A glutamate in one strand of a bacterial FMN reductase offers a binder both a charged side chain and a backbone to pair with. This enzyme is the target, and the binder is a 124-residue nanobody. All structures and binding effects described here are computed, not measured at the bench.

Target sequence: MRLRVLGLAGSPRRRGNTELLLDQVLAGAANRGAQTEKLILADMRIGPCRECDSCSETGRCVQQDDYQLLYPRLIKAERIVLAAPIFFTGLPAQAKAFIDRCQCFWARKHVLKDPLPSTDTGVQRQGFLVSTAGGADVSFQCAIRAVKAFLETLDAQYGGELSFPGVDEKGAILNHPTALEDAFALGKSLARPGEG

Starting nanobody: DVQLVESGGGLVHPGGSLRLSCAASGRTLFLNTMGWFRQAPGKDREFVAAIRWSDGRTYYADSVQGRFTISRDNDKNSVYLQMNSLKPEDTAVYYCAANHLFNLTSKKEDYLYWGRGTQVTVSS

This is the structural model for those sequences.
């Protein structure tokens, strides 16, 4: 059975630096036989969590928008890659809105004690951050902490990050000496079953 | 939750060689890169070399390029630093470091886990 790699493009703009990196990650995974899918968060209607607490009863968010398309994919994917730039030390608003909607997984795990089913392959879920920042000295730690917290709700392990400071203008990542090659290599490594 | 233990340091004459080892233990599954830094007395820690687990790609400081070789043994969760043509200015405590960052980096701030160090002394 082939590993499922879900790529989430979290940039507010299409074909920006992090989406270009994500495309290479998915190409690398596909090169090693993974089943890949890319979803563009900016093209999806995903509103913020409204803290209504309905998910404490069912483990599902009641808000009917495009998040409902993500829920089953998050359960099935053995690898989740979030690609997003750094905005104001953290993730962009659309990416963070998506993450906040994963409160339903937190409720499922901690309130309902209803573990997620195993993936089709039985392989441990892992997630990864792919990111860029305009400033040379920008920290990625706030985004990493948000991704770790989100992955914990899926019982997914944080597998690490690929991050590039000093990359601002659209398409600038194409001129970076190693970035696209590193992204492809990451994709190849993600297609392997976990060793743990 | 990750422990790094260096070994192989010692005293050597200029022009000589040493091989350093670093064994990683604990929750090592998610280490993406490992490397070596060094610190001479009165100086800041400086980058020496790094290697990526998944594909073995390497990155070297200019001062050691061509003289030092970093390598890995995935089965033993270990990295090695072969140091040839040693000079007195290579005298330092050598530290093994690791992180979850997939891209190779020379910035010490990007490394999360550190060993206790092993002394290398190059002296007549």
């Amino acid at each position: 059975m082939r590993l499922r790699v879900l790529g989430l493009a979290g940039s507010p703009r299409r074909r920006g630096n992090t989406e270009l990196l994500l495309d290479q990650v998915l190409a690398g995974a596909a090169n090693r036989g993974a089943q890949t899918e890319k979803l563009i968060l900016a093209d999806m209607r995903i509103g913020p969590c409204r803290e209504c607490d309905s998910c404490s009863e069912t483990g599902r968010c009641v808000q009917q928008d495009d998040y409902q398309l993500l829920y089953p994919r998050l359960i099935k994917a053995e690898r989740i890659v979030l690609a997003a730039p750094i905005f104001f030390t953290g993730l962009p608003a659309q990416a963070k809105a998506f993450i906040d909607r994963c409160q339903c997984f937190w409720a499922r795990k901690h309130v309902l004690k209803d573990p997620l089913p195993s993936t089709d392959t039985g392989v441990q879920r892992q997630g990864f951050l792919v990111s860029t920042a305009g400033g040379a000295d920008v920290s990625f730690q706030c985004a990493i902490r948000a991704v770790k917290a989100f992955l914990e709700t899926l019982d997914a392990q944080y597998g690490g990050e690929l991050s590039f400071p000093g990359v601002d203008e659209k398409g600038a990542i194409l001129n970076h000496p190693t970035a696209l090659e590193d992204a492809f290599a990451l994709g190849k490594s993600l297609a392997r079953p976990g060793e743990g | 939750d990750v422990q790094l233990v260096e070994s192989g340091g010692g005293l050597v004459h200029p022009g000589g060689s040493l091989r350093l080892s670093c064994a990683a233990s604990g929750r090592t599954l998610f280490l993406n890169t490992m490397g070596w830094f060094r610190q001479a007395p009165g100086k800041d820690r400086e980058f020496v070399a790094a290697i990526r687990w998944s594909d073995g790609r390497t990155y070297y400081a200019d001062s050691v390029q061509g003289r030092f070789t970093i390598s890995r043994d995935n089965d033993k969760n270990s990295v090695y630093l072969q140091m040839n043509s040693l000079k007195p200015e290579d005298t330092a405590v050598y530290y093994c470091a690791a992180n979850h960052l997939f891209n190779l980096t020379s910035k010490k701030e990007d490394y999360l886990y550190w060993g206790r160090g092993t002394q290398v002394t190059v002296s007549s």

Numbering runs sequentially along each chain, not by an antibody scheme. At the start, the binder's CDR3 loop pairs backbones with that glutamate, target Glu161. CDR1 lies by target Gln157 and Gly159, while CDR2 reaches the acidic Glu181 and Asp182 on a target helix. Each design modifies the incumbent, the best one so far.

The first design, Asn32Lys, replaces a CDR1 residue that hydrogen-bonds to the backbone of target Gly159. It is expected to hurt badly. No reliable binding arrangement emerges, perhaps because a long, charged lysine cannot stand in for a short amide so close to the backbone.

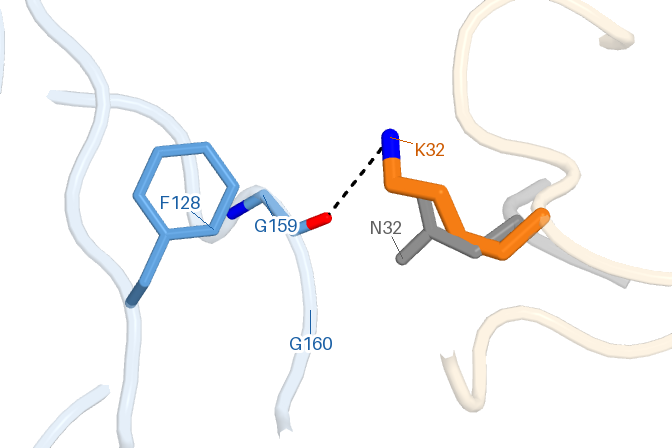
Asn32Lys near target Phe128, Gly159 and Gly160, with the old side chain gray, the new one orange and target residues blue. Each close-up shows one of several predicted models, with close polar atoms joined by dashes; a bond that most other predictions lack is treated as absent in the text.

Phe30Asn removes a CDR1 ring that rests against target Gln157. It comes out ahead in the prediction and becomes the incumbent. Asn30 hydrogen-bonds to the backbone of target Tyr158 and lies against Gly159, although binder Phe102 loses touch with target Phe128. A small polar group probably suits this exposed backbone better.

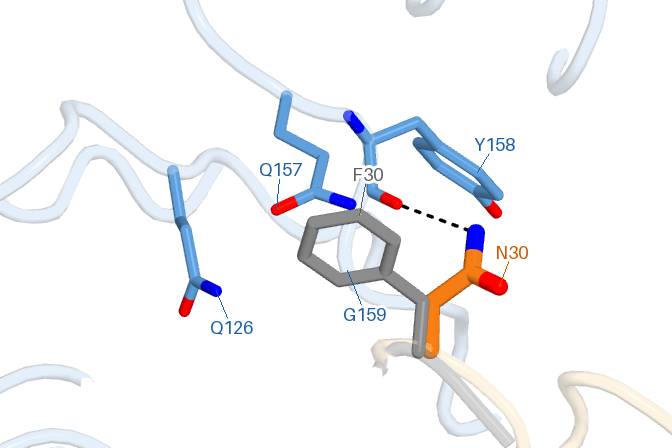
Phe30Asn with target Gln126, Gln157, Tyr158 and Gly159.

Phe102Trp enlarges a CDR3 residue that pairs backbones with target Glu161 and nestles among Leu162, Ala185 and Leu186. This substitution is expected to hurt. Tryptophan keeps those contacts, reaches target Ser189 and Asp182, and hydrogen-bonds to the latter's backbone. The contacts do not explain the loss, though the larger ring may fit with strain.

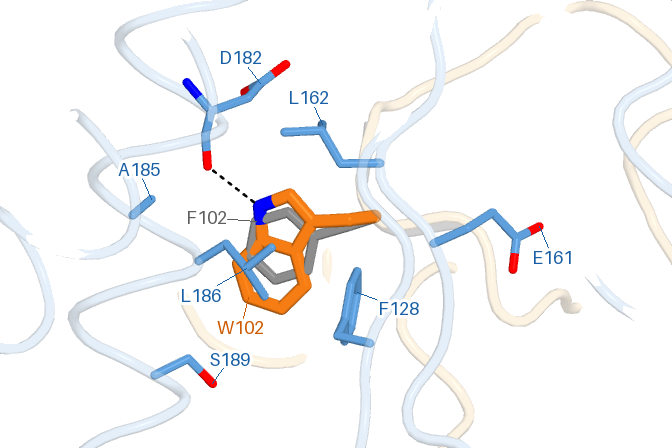
Phe102Trp among target Leu162, Asp182, Ala185, Leu186 and Ser189.

The next design combines Arg57Lys, at a CDR2 residue salt-bridged to target Glu181 and Asp182, with Phe102Val in the same hydrophobic patch. In the prediction it falls far behind. The nanobody cannot be placed with confidence. Valine may be too short to fill the patch, but this design does not separate the substitutions.

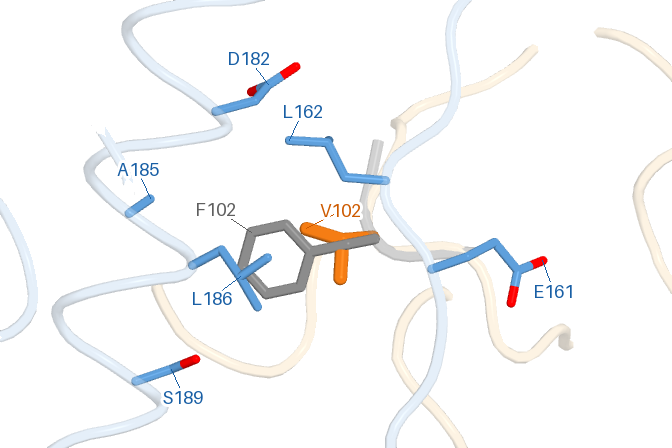
Phe102Val laid onto the earlier design's pose, by target Leu162, Ala185 and Leu186.

Leu101Tyr changes a CDR3 residue lying against target Glu161. It is expected to hurt greatly. With no dependable model of the complex, crowding by the bulky ring is only a possible explanation.

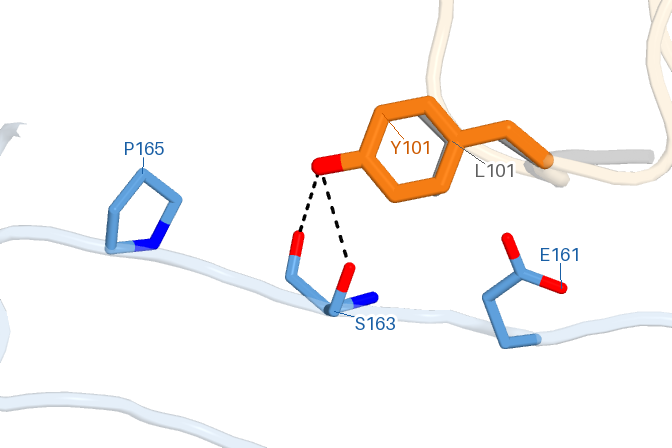
Leu101Tyr with target Glu161, Ser163 and Pro165.

His100Ser and Leu101Gln come together, at residues that respectively pair backbones with target Glu161 and lean on it. The prediction puts this design ahead, and both substitutions are kept. Ser100 retains the pairing and adds a hydrogen bond to Glu161, while Gln101 bonds to target Ser163. Elsewhere, binder Phe102 gains contact with target Ser189, binder Asn103 with target Asp182, and binder Lys107 bonds to the backbone of target Ala136. Polar side chains seem to suit this face of the strand, though neither can be credited alone.

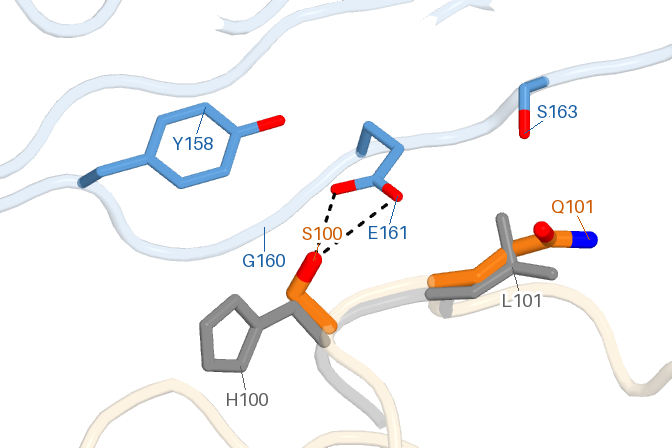
His100Ser and Leu101Gln along target Tyr158, Gly160, Glu161 and Ser163.

Leu29Met alters a CDR1 contact with target Gln157, and Arg52Lys accompanies it at a CDR2 salt bridge to target Asp182. Together they are expected to hurt substantially. Met29 only grazes target Gln126 and Gln157, and Lys52 scarcely reaches Asp182. Binder Arg57 loses its bridge to target Glu181, and binder Phe102 trades some helix contacts for target Phe128, Gly160 and Glu161. The hold on the helix appears to loosen.

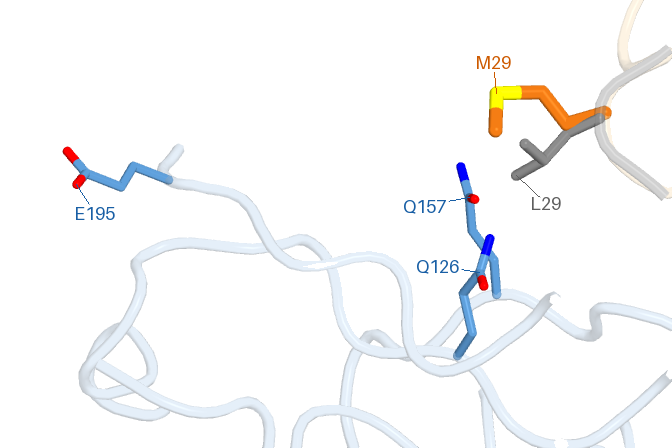
Leu29Met near target Gln126, Gln157 and Glu195.

Arg57Tyr and Ser100Tyr replace, respectively, a salt bridge partner of target Glu181 and a hydrogen-bond partner of target Glu161. This design comes out far behind in the prediction. Tyr57 merely brushes target Thr178, and Tyr100 skims target Gly159 to Glu161 without the backbone pairing. Lost charge, added bulk or both could be responsible.

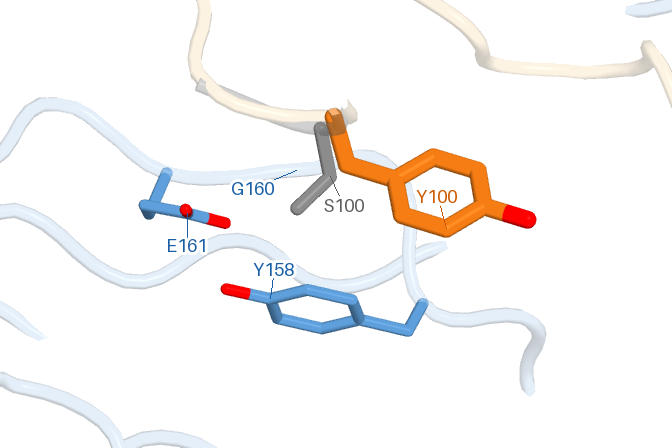
Ser100Tyr with target Tyr158, Gly160 and Glu161.

Ser100Tyr is next paired with Ser54His, at a CDR2 residue in faint contact with target Ser189. Again the changes are expected to hurt severely. His54 settles against Ser189, but Tyr100 loses the bonds to target Glu161, and binder Asn103 and Lys107 shed contacts too. The recurrence suggests that tyrosine is too large at position 100, although it is never tested alone.

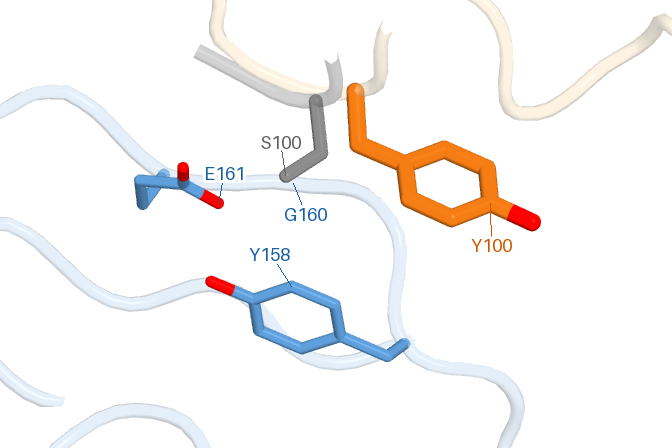
Ser100Tyr in this design, beside target Tyr158, Gly160 and Glu161.

Asn30Phe restores the original ring at a residue lying on target Gly159, while Gln101Ser shortens the side chain bonded to target Ser163. The pair trails the incumbent by a wide predicted margin. Phe30 hardly meets target Tyr158, Ser101 rests on target Glu161 without the Ser163 bond, and binder Phe102 slips off target Leu162, Ala185 and Ser189. Serine may lack the reach to steady CDR3, and the ring was already disfavored.

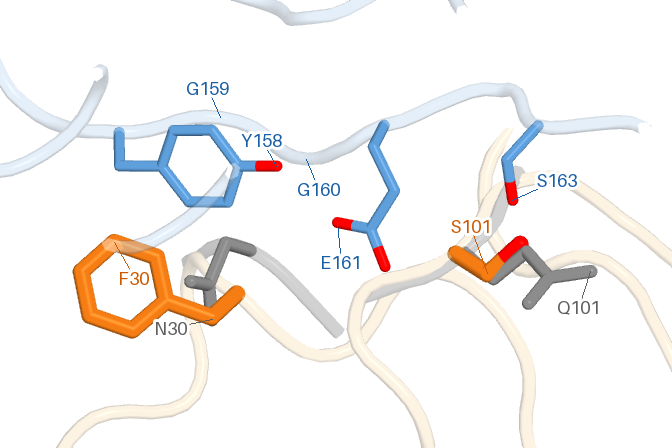
Gln101Ser and Asn30Phe along target Tyr158 to Glu161 and Ser163.

Arg57Lys now appears alone, at the salt bridge to target Glu181. The prediction is essentially level, so the incumbent stays. Lys57 bridges to target Asp182 instead, suggesting that either positive side chain serves. This also points to valine as the likelier problem in the earlier pairing with Phe102Val.

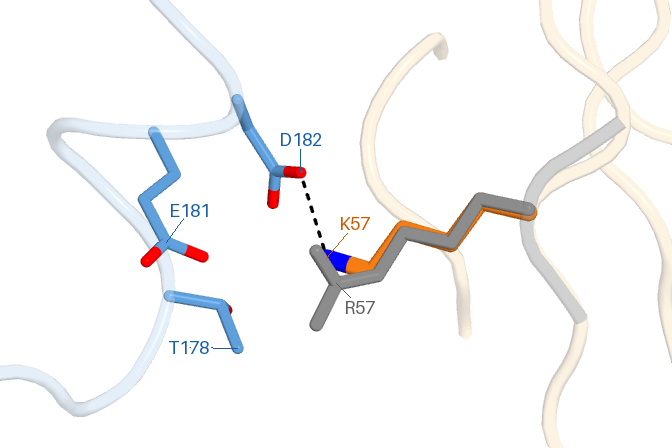
Arg57Lys with target Thr178, Glu181 and Asp182.

Leu29Tyr, at the contact with target Gln157, comes with Asn103Glu, where the asparagine bonds to the backbone of target Ser163 and touches Leu162, Phe164 and Asp182. They are expected to hurt considerably. Tyr29 still meets Gln157, and Glu103 bonds to Ser163 but leaves Leu162 and Asp182. Binder Gln101 and Lys107 lose their bonds to target Ser163 and Ala136. Repulsion between the new glutamate and Asp182 is one plausible cause.

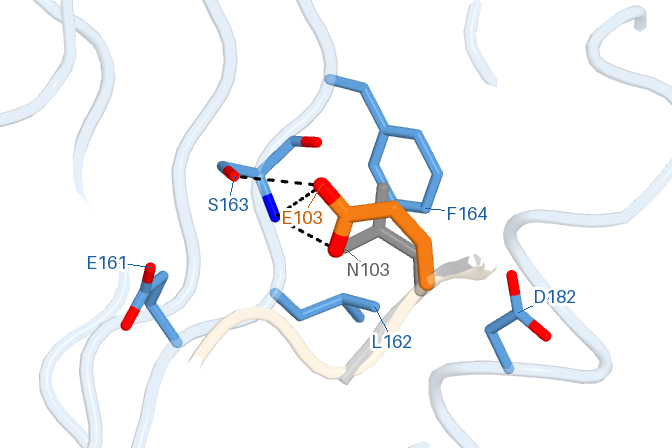
Asn103Glu beside target Glu161 to Phe164 and Asp182.

Arg52His and Asn103Trp change the arginine bridged to target Asp182 and that same strand-bound asparagine. The prediction leaves this design far behind. No trustworthy complex results; a mostly neutral histidine may forfeit the salt bridge, and tryptophan may crowd the strand.

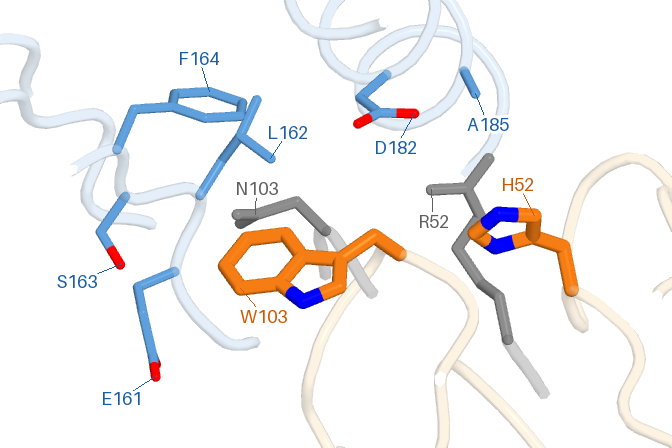
Asn103Trp and Arg52His near target Leu162, Ser163, Phe164 and Asp182.

Arg57Lys returns at the bridge to target Glu181, now with Asn99Thr at a CDR3 position lacking steady target contact. The combination is expected to help and becomes the incumbent. Lys57 bridges to target Asp182, and Thr99 lightly brushes target Glu161. Since Arg57Lys alone makes little difference, the gain probably comes from threonine or the combination. So faint a contact does not explain it, but an effect on loop shape might.

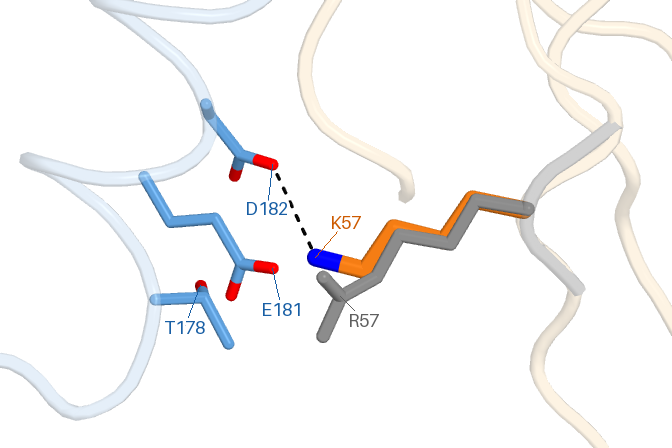
Arg57Lys in this design, by target Thr178, Glu181 and Asp182.

Thr99Arg puts a positive charge at that glancing contact with target Glu161. It comes out far behind in the prediction. Despite the nearby acid, no convincing placement is found, possibly because the loop cannot accommodate so long a side chain.

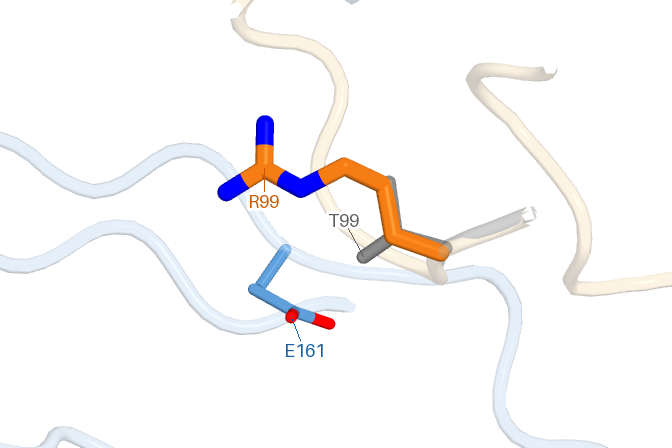
Thr99Arg beside target Glu161.

The best design overall carries Phe30Asn, Arg57Lys, Asn99Thr, His100Ser and Leu101Gln. It is predicted to be far ahead of the start, with a confidently modelled interface.

Final sequence: DVQLVESGGGLVHPGGSLRLSCAASGRTLNLNTMGWFRQAPGKDREFVAAIRWSDGKTYYADSVQGRFTISRDNDKNSVYLQMNSLKPEDTAVYYCAATSQFNLTSKKEDYLYWGRGTQVTVSS

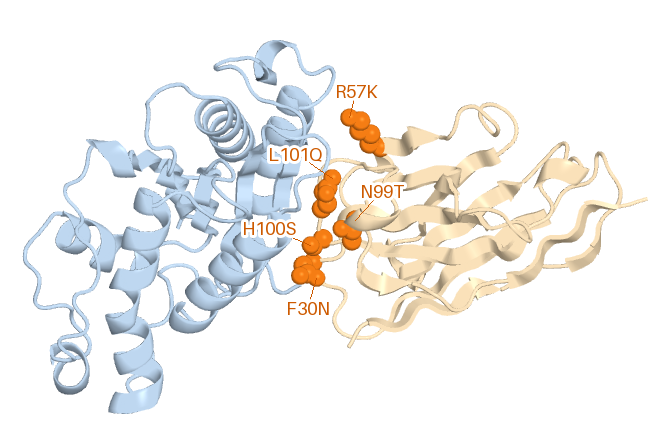
The final complex, with the target pale blue, the binder pale orange and side chains that differ from the start as orange spheres.

Against this target, the predictions favor a CDR3 that pairs backbones with target Glu161 through binder positions 100 and 102. They prefer compact threonine at 99, hydrogen-bonding serine and glutamine at 100 and 101, and neutral asparagine at 103, with phenylalanine at 102 filling the patch at target Leu162, Ala185 and Leu186. On the flanks, they favor asparagines at binder 30 and 32 for the backbone of target Tyr158 and Gly159, and binder Arg52 plus either arginine or lysine at 57 for the acidic helix.

They disfavor lysine at binder 32, arginine at 99, tyrosine at 101 and tryptophan at 102. On the weaker evidence of paired substitutions, they also argue against tyrosine at 100, valine at 102, an acidic or bulky residue at 103, and replacing Arg52.